A histidine sits on one of the target's helices, a turn away from a leucine on either side, offering a binder both a ring to lean on and nitrogens to hydrogen-bond with. The target is an ECF-subfamily RNA polymerase sigma-70 factor from Streptacidiphilus jiangxiensis, and the binder is a nanobody. All structures and binding changes here come from a computer model, not from measurement.

Target sequence: MNIPLPIAGAPRSPGAGAGRVSGRRARPGPAVERIADLLGRTAQGDAAAFAALYDVLVPDIWLAALAVCHDATTARKATEQVFVELWRAAPLLAAQPDCPVSRLLRLTHRVLRLHAEPPDSE

Starting nanobody: QVQLAETGGGLVQPGGARTLSCAASESILTMAVLGWYRQAPGKPRELVAEILGVRLTNYGDSLKGRFTISRDNAANTVNLQMNNLAPEDTALYYCNAKRYSRGGETDYWGQGTQVTVSS

Folding the sequences together gives this model.
């Protein structure tokens, strides 16, 4: 199955731009309503909505991946896998009535943990 | 065995502002979600704010945009800025961190810090 990732391969190195945190006060992130809308459209197969969802989420997903992985190569692979799983699971995630941010976080953390730690680790 | 410790509570006059801070015993970068909850006497605990990464935030419906959650990675804290406080904001405020794994979700809670808004 072709997964319509917006960037072939790994995300750009987000070291300078990840999370957009600077010496100045960080900007507010996107509203939960926008994430929910993009997820719903992604669930309908809208590749442009998926690309927008990727752009919104990748800075924060990348930061989380770096925190749990030992190296940038592993973190990049884990980040890509989060979006692969998000594309595949979007119909199921969008069909549920609870907050889509919570469902997204569960998927994200599950994928990142599988890439970062042995199964017998806490 | 993540320990969370809240500070910044106390007595506040109506219309006032206050920043709560939560220090964590492990790096907050390893937590999927960081958040603040509150519980007023006789009421269920309710979501105040939560944050994923640096910018993805979600707020409880009753807060009218007066509260802002942020994280400070250098200080290893998650903070709640509260503005225009009213007596209905009187509650015990709890810090929360969530970790998701194959075995499910683990919640870590602080002991809470009391915010009291006198009328």
């Amino acid at each position: 199955m072709n997964i319509p990732l917006p960037i072939a391969g790994a995300p750009r190195s987000p070291g300078a731009g990840a999370g957009r945190v600077s010496g100045r006060r960080a900007r507010p992130g996107p509203a939960v309503e926008r994430i929910a809308d993009l997820l719903g459209r992604t669930a309908q197969g809208d590749a442009a909505a998926f690309a927008a969802l990727y752009d919104v989420l990748v800075p924060d997903i990348w930061l989380a991946a770096l925190a749990v992985c030992h190296d940038a190569t592993t973190a990049r692979k884990a980040t890509e896998q989060v979006f692969v799983e998000l594309w595949r699971a979007a119909p199921l995630l969008a069909a549920q009535p609870d907050c889509p941010v919570s469902r997204l976080l569960r998927l994200t953390h599950r994928v990142l943990r599988l890439h970062a730690e042995p199964p017998d680790s806490e | 065995q993540v320990q969370l410790a809240e500070t910044g509570g106390g007595l506040v006059q109506p219309g006032g502002a206050r920043t709560l801070s939560c220090a964590a015993s492990e790096s907050i970068l390893t937590m999927a979600v960081l958040g603040w909850y509150r519980q007023a006497p006789g009421k269920p605990r309710e979501l105040v704010a939560e944050i994923l990464g640096v910018r993805l935030t979600n707020y409880g419906d009753s807060l009218k945009g007066r509260f802002t959650i942020s994280r400070d990675n250098a200080a290893n804290t998650v903070n709640l800025q509260m503005n225009n406080l009213a007596p209905e904001d009187t509650a015990l405020y709890y810090c929360n961190a969530k970790r998701y794994s194959r075995g499910g979700e683990t919640d870590y809670w602080g002991q809470g810090t009391q915010v009291t808004v006198s009328s």

Numbering runs sequentially along each chain rather than following an antibody scheme. Initially, the binder's Leu52, Leu56 and Tyr100 rest against target Leu105, Leu57 and His109 respectively, and its Val54 backbone hydrogen-bonds to target Asp60. Each round edits the parent, the best nanobody so far.

## Round 1

Is binding lost with valine 33 to glutamine, lysine 98 to arginine and glycine 104 to glutamate? None of the original residues touches the target steadily.

Prediction: No, there is a large gain, and this variant becomes the parent.

Binder Gln33 now meets target His109, and the unedited Tyr100 picks up target Leu112. Glutamine's longer reach is a plausible cause, since the other new side chains find no steady partner, but the edits are not tested separately.

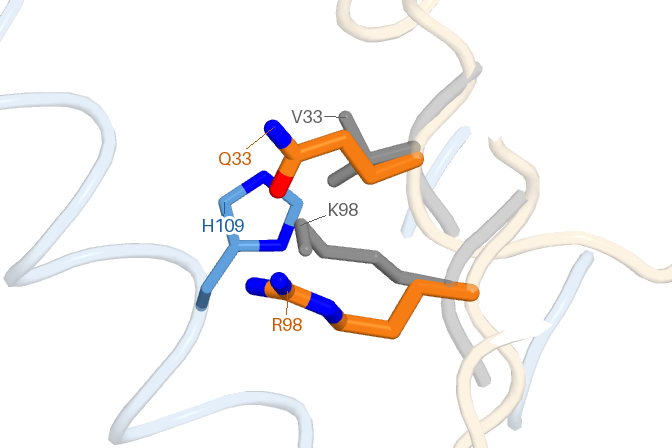
Valine 33 to glutamine and lysine 98 to arginine near target His109, with old side chains in gray overlaid on the new pose, new ones in orange and the target in blue. These views use one predicted model apiece and draw its polar contacts as dashes; the text goes by what most predictions agree on, which may be fewer bonds.

## Round 2

What's the verdict on leucine 29 to tryptophan, glycine 53 to histidine and leucine 56 to phenylalanine? The first grazes target Ala67, the second grazes Asp60 and Leu63, and the third nestles against Leu57, Asp60 and Leu105.

Prediction: Unfavorable, with much weaker binding.

The model finds no reliable way to dock this variant. Every edit adds a ring, so crowding is a reasonable guess.

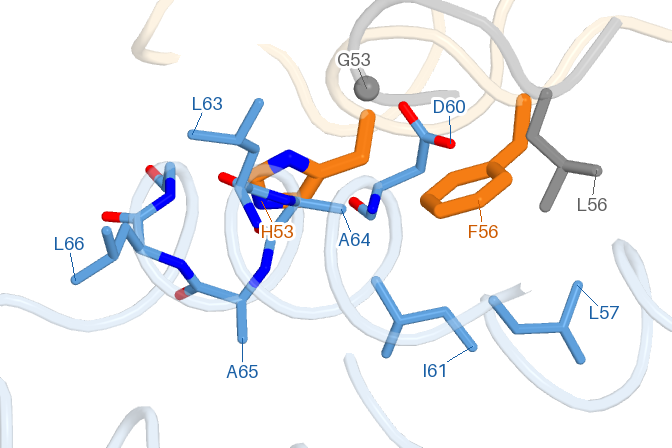
Leucine 56 to phenylalanine and glycine 53 to histidine, overlaid on the parent's pose near target Leu57, Asp60 and Leu63.

## Round 3

Does affinity rise or fall with leucine 52 to phenylalanine, tyrosine 59 to isoleucine and arginine 102 to histidine? Binder Leu52 sits among target Asp60, Ile61, Ala64, Leu105, Thr108 and His109. Binder Tyr59 meets target Pro28, and Arg102 brushes target Ala116 and Glu117.

Prediction: It falls sharply.

No convincing complex emerges. The space around binder Leu52 may be too snug for phenylalanine, though the other edits could contribute.

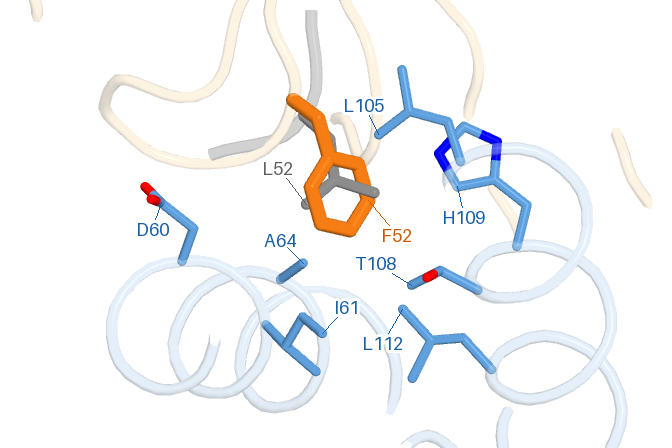
Leucine 52 to phenylalanine among target Ile61, Ala64, Leu105 and His109.

## Round 4

Do glutamate 50 to valine, serine 101 to tryptophan and glycine 103 to arginine weaken the interaction? The glutamate lies against target Leu105, while the serine and glycine skim target Ala116 and Arg113 respectively.

Prediction: No, it tightens greatly, and this variant is the new parent.

Binder Trp101 rests on target Pro119, a classic pairing of aromatic ring and proline. Binder Arg103 hydrogen-bonds through its backbone to target Arg113, and also lies against target Leu114 and bonds to its backbone. Binder Val50 only grazes target Leu105.

Elsewhere, binder Asn58 gains target Val101, while Leu52 lets go of target Thr108 and Tyr100 of target Leu112. The gain probably reflects the wider grip of the CDR3 loop, perhaps helped by removing a charge beside a greasy leucine.

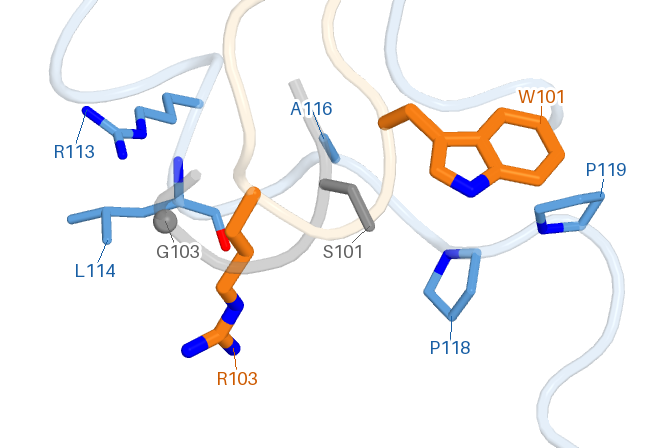
Glycine 103 to arginine and serine 101 to tryptophan beside target Arg113, Leu114 and Pro119.

## Round 5

Are glutamine 33 to leucine, leucine 56 to isoleucine and arginine 103 to histidine likely to harm binding? The glutamine now hydrogen-bonds to target His109, the leucine touches target Leu57, Asp60 and Leu105, and the arginine holds target Arg113 and Leu114.

Prediction: Yes, likely very harmful.

The binder's placement becomes uncertain. Leucine cannot supply glutamine's hydrogen bond, isoleucine branches closer to the backbone, and histidine lacks arginine's reach. Any of these might matter.

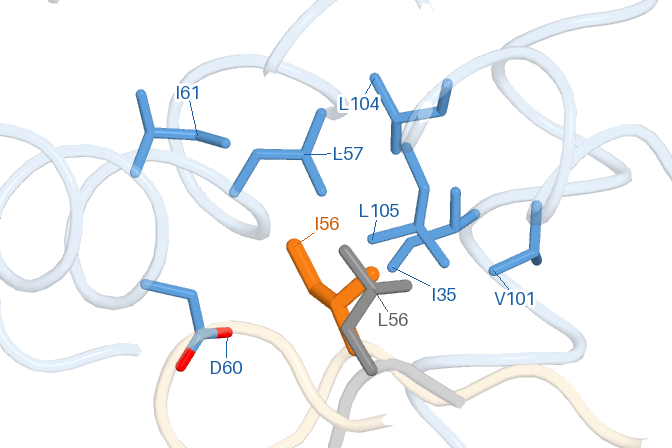
Leucine 56 to isoleucine near target Leu57, Asp60 and Leu105.

## Round 6

Is binding lost with leucine 29 to lysine, threonine 30 to tyrosine and leucine 52 to tyrosine? The first two scarcely reach target Ala67, while the third fits against target Asp60, Ile61, Ala64 and Leu105.

Prediction: Yes, it declines steeply.

There is no trustworthy pose to inspect. As in round 3, a ring at binder position 52 may not fit between the target's helices.

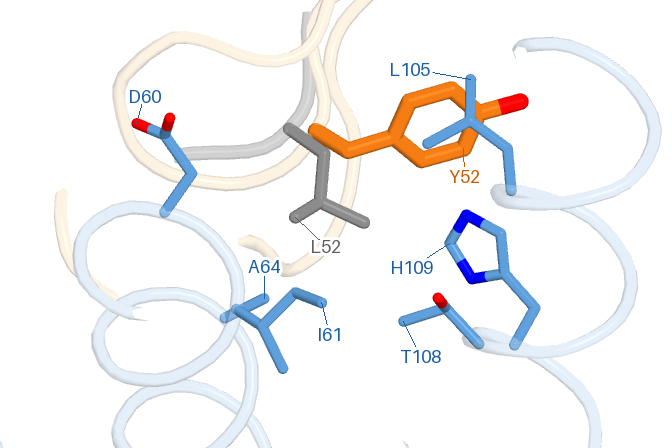
Leucine 52 to tyrosine, overlaid on the parent's pose near target Ile61, Ala64 and Leu105.

## Round 7

What's the verdict on leucine 29 to phenylalanine, leucine 52 to isoleucine and glycine 53 to aspartate? Binder Leu29 brushes target Ala67, Leu52 bridges the target's helices, and Gly53 skims target Asp60 and Leu63.

Prediction: Unfavorable, with far weaker binding.

The model cannot settle on a complex. The new aspartate could repel target Asp60, and isoleucine may be a poor shape for leucine's space.

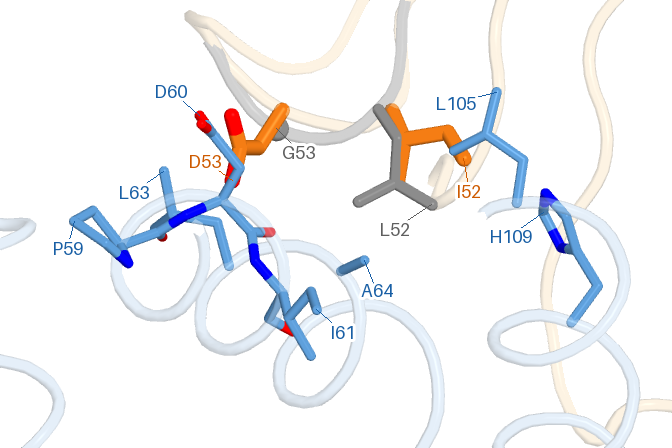
Leucine 52 to isoleucine and glycine 53 to aspartate, overlaid on the parent's pose near target Asp60, Leu63 and Leu105.

## Round 8

Is affinity gained or lost with methionine 31 to valine, glutamine 33 to asparagine and arginine 98 to threonine? The methionine grazes target Ala67. The glutamine hydrogen-bonds to target His109, which the arginine just reaches.

Prediction: Much of it is lost.

Docking is unreliable here. Asparagine keeps glutamine's amide but is one carbon shorter, possibly too short to reach the histidine.

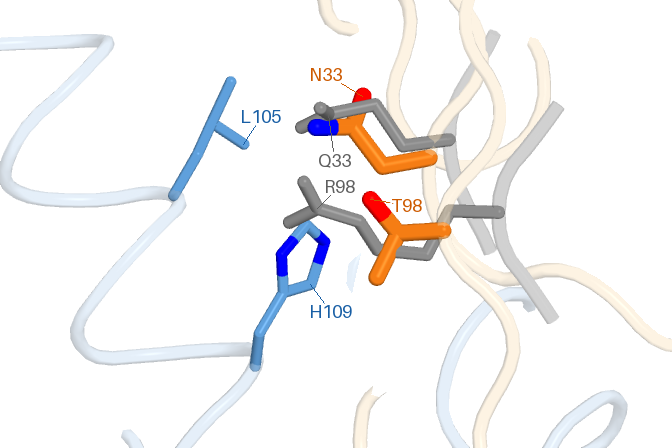
Glutamine 33 to asparagine and arginine 98 to threonine near target Leu105 and His109.

## Round 9

Do glycine 53 to glutamate, valine 54 to isoleucine and asparagine 58 to arginine weaken the interaction? The glycine skims target Asp60 and Leu63, the valine's backbone bonds to that aspartate, and the asparagine meets target Val101 and Ser102.

Prediction: Yes, severely.

No clear binding mode remains. Placing an acid near target Asp60 is one suspect, and crowding by the long arginine is another.

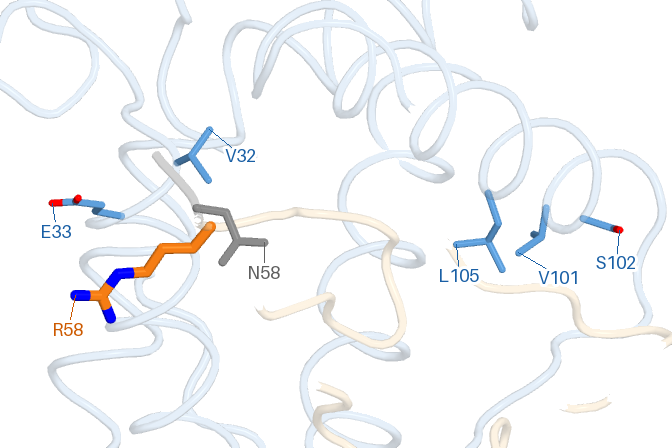
Asparagine 58 to arginine near target Val101, Ser102 and Leu105.

## Round 10

Are asparagine 58 to histidine, arginine 103 to tyrosine and glutamate 104 to tyrosine likely to hurt? The asparagine touches target Val101 and Ser102, the arginine bonds to target Arg113 and Leu114, and the glutamate brushes target Arg113.

Prediction: Yes, likely harmful.

Binder His58 contacts target Cys99 and Ser102, Tyr103 only grazes target Arg113, and Tyr104 has no steady partner. Binder Tyr100 regains target Leu112, but the lost hydrogen bonds at position 103 probably count for more.

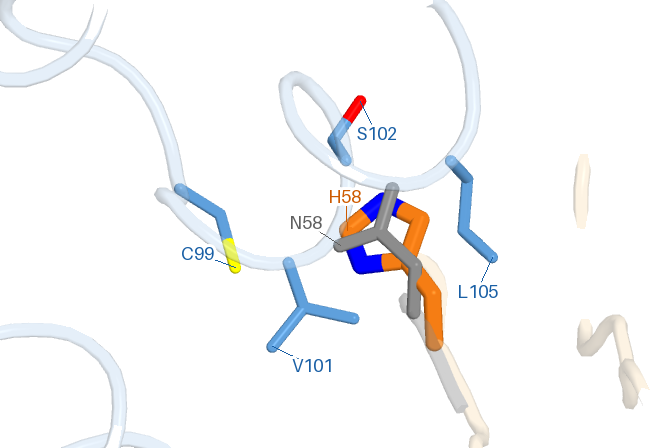
Asparagine 58 to histidine near target Cys99, Val101 and Ser102.

## Round 11

Is binding lost with glycine 53 to isoleucine, leucine 56 to arginine and tyrosine 100 to lysine? The glycine skims target Asp60 and Leu63, and the leucine meets target Leu57, Asp60 and Leu105. The tyrosine lies against target Val68, His109 and Arg113, hydrogen-bonding to the histidine.

Prediction: Yes, it drops a long way.

The model has little confidence in any placement. Two well-packed side chains become charged, which likely suits their hydrophobic neighbors poorly.

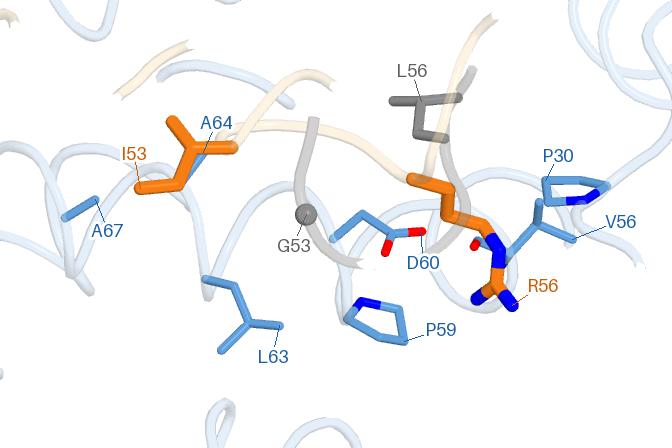
Leucine 56 to arginine and glycine 53 to isoleucine, overlaid on the parent's pose near target Asp60, Leu63 and Ala64.

## Round 12

What's the verdict on leucine 52 to tyrosine, tryptophan 101 to isoleucine and arginine 103 to lysine? The leucine bridges the target's helices, the tryptophan covers target Pro119, and the arginine holds target Arg113 and Leu114.

Prediction: Strongly unfavorable for binding.

No dependable structure results. Tyrosine at binder position 52 is again a suspect, although both CDR3 edits also alter contact residues.

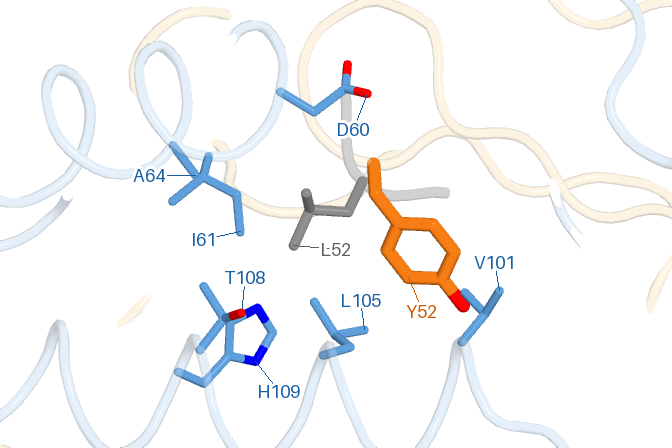
Leucine 52 to tyrosine among target Asp60, Ile61, Ala64 and Leu105.

## Round 13

Does affinity rise or fall with threonine 30 to leucine, alanine 32 to methionine and asparagine 58 to tryptophan? The threonine grazes target Ala67, the alanine lightly touches target Ala64, Ala67, Val68 and His109, and the asparagine meets target Val101 and Ser102.

Prediction: It falls heavily.

The complex is too uncertain to read. All three side chains grow, so together they may overfill the interface.

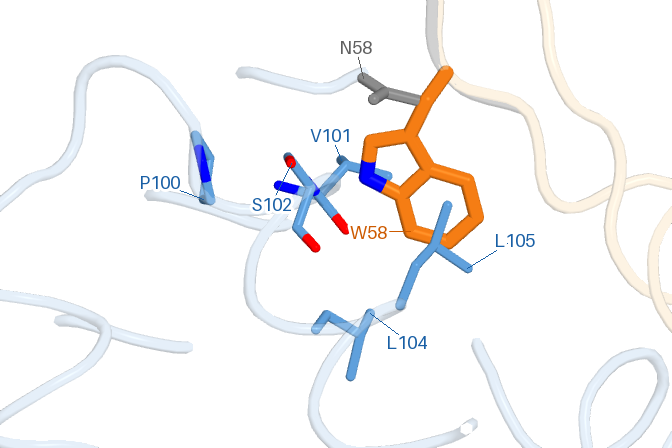
Asparagine 58 to tryptophan, overlaid on the parent's pose near target Val101 and Ser102.

## Round 14

Do leucine 29 to glutamine, threonine 30 to glutamate and tyrosine 100 to tryptophan weaken the interaction? The first two brush target Ala67, while the tyrosine engages target Val68, His109 and Arg113.

Prediction: Yes, greatly.

The nanobody finds no definite seat. Tryptophan is bulkier than tyrosine and lacks its hydroxyl, so it may disrupt the hydrogen bond to target His109.

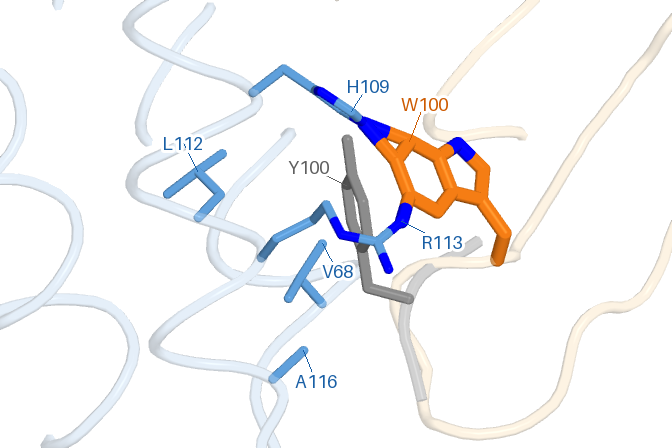
Tyrosine 100 to tryptophan near target Val68, His109 and Arg113.

## Round 15

Are glycine 53 to leucine, arginine 55 to histidine and asparagine 58 to arginine likely to harm binding? The glycine skims target Asp60 and Leu63. The arginine touches target Gly29 and bonds through its backbone to target Asp60, and the asparagine meets target Val101 and Ser102.

Prediction: Yes, likely very harmful.

The pose is again in doubt. As in round 9, a side chain at position 53 or an arginine at 58 may dislodge the binder's CDR2 loop.

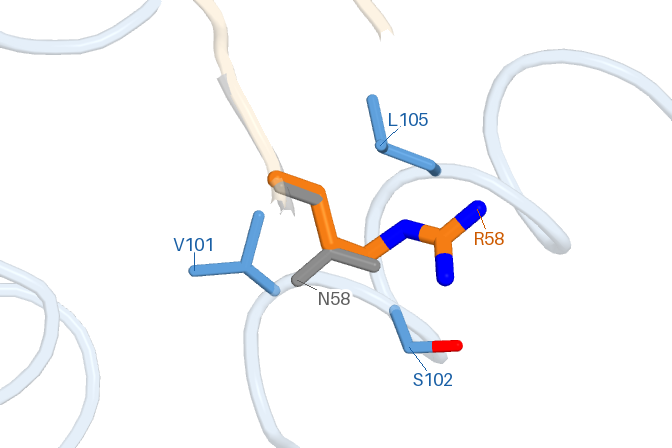
Asparagine 58 to arginine, overlaid on the parent's pose near target Val101, Ser102 and Leu105.

## Round 16

Is binding lost with alanine 32 to methionine, tryptophan 101 to isoleucine and arginine 103 to tyrosine? The alanine grazes target Ala64, Ala67, Val68 and His109, the tryptophan covers target Pro119, and the arginine bonds to target Arg113 and Leu114.

Prediction: Yes, binding declines.

Binder Met32 fits against target Ala64, Val68, His109 and Leu112, but binder Tyr100 loses target Val68. Binder Ile101 keeps target Pro119, and Tyr103 touches target Leu114 and Ala116 without arginine's hydrogen bonds. The added packing apparently cannot repay those losses.

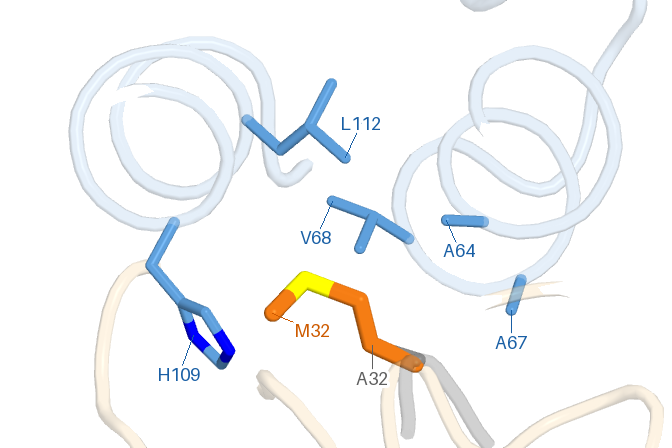
Alanine 32 to methionine among target Ala64, Val68, His109 and Leu112.

## Round 17

What's the verdict on glycine 53 to asparagine, asparagine 58 to tyrosine and arginine 102 to lysine? Binder Gly53 skims target Asp60 and Leu63, Asn58 meets target Val101 and Ser102, and Arg102 rests on target Pro118.

Prediction: Unfavorable, with much weaker binding.

The nanobody docks differently. Its Asn53 hydrogen-bonds to target His109, its Tyr58 lands among target Ile3, Leu5, Pro6, Ala26, Pro28 and Val32, and its Lys102 has no steady partner. The move suggests that the edits fit the parent's arrangement poorly, though the new contacts alone don't explain the drop.

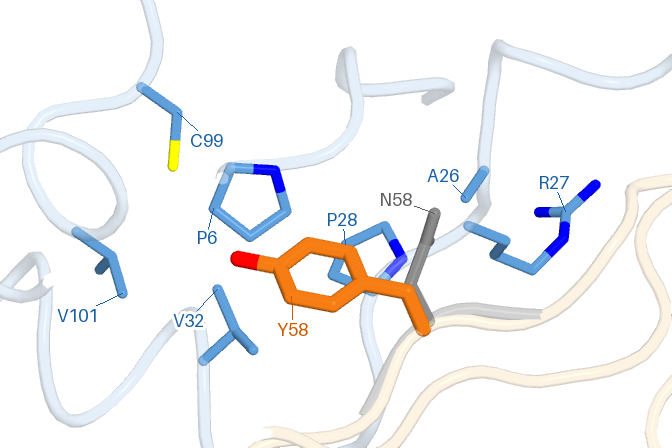
Asparagine 58 to tyrosine, with the parent overlaid on the new pose near target Pro6, Ala26, Pro28 and Val32.

## What this target wants

The best design is the round 4 variant, predicted to bind far better than the starting nanobody, with a confidently modelled interface. It carries Gln33, Arg98 and Glu104 from round 1, plus Val50, Trp101 and Arg103.

Final nanobody: QVQLAETGGGLVQPGGARTLSCAASESILTMAQLGWYRQAPGKPRELVAVILGVRLTNYGDSLKGRFTISRDNAANTVNLQMNNLAPEDTALYYCNARRYWRREETDYWGQGTQVTVSS

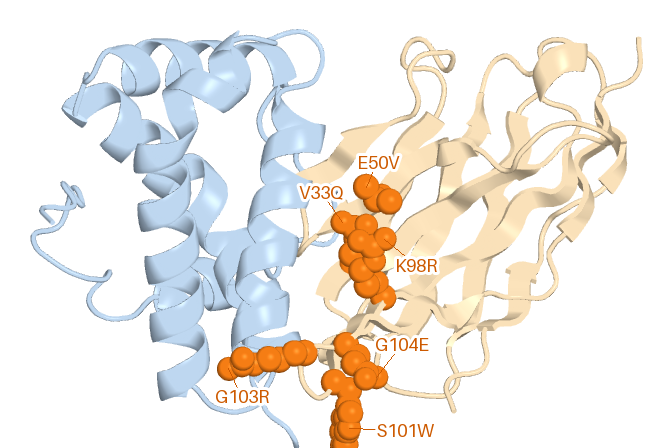
The whole final complex, with the target in pale blue, the binder in pale orange and side chains that differ from the start as orange spheres.

Because the edits come in threes, lessons about single positions are inferences. The predictions favor leucines at binder positions 52 and 56, against the hydrophobic surface around target Leu105. They also favor binder Gln33 and Tyr100, which both touch and hydrogen-bond to target His109. In CDR2, they favor keeping a compact Asn58, and a bare Gly53 next to the backbone bonds from positions 54 and 55 to target Asp60.

In CDR3, the favored pattern is binder Trp101 and Arg102 against target Pro119 and Pro118, with a long, hydrogen-bonding Arg103 reaching target Arg113 and Leu114.

The predictions lean against rings or isoleucine at binder positions 52 and 56, positive charges at 56 and 100, any side chain at 53, extra bulk at 58, and giving up the hydrogen bonds at 33, 100 or 103.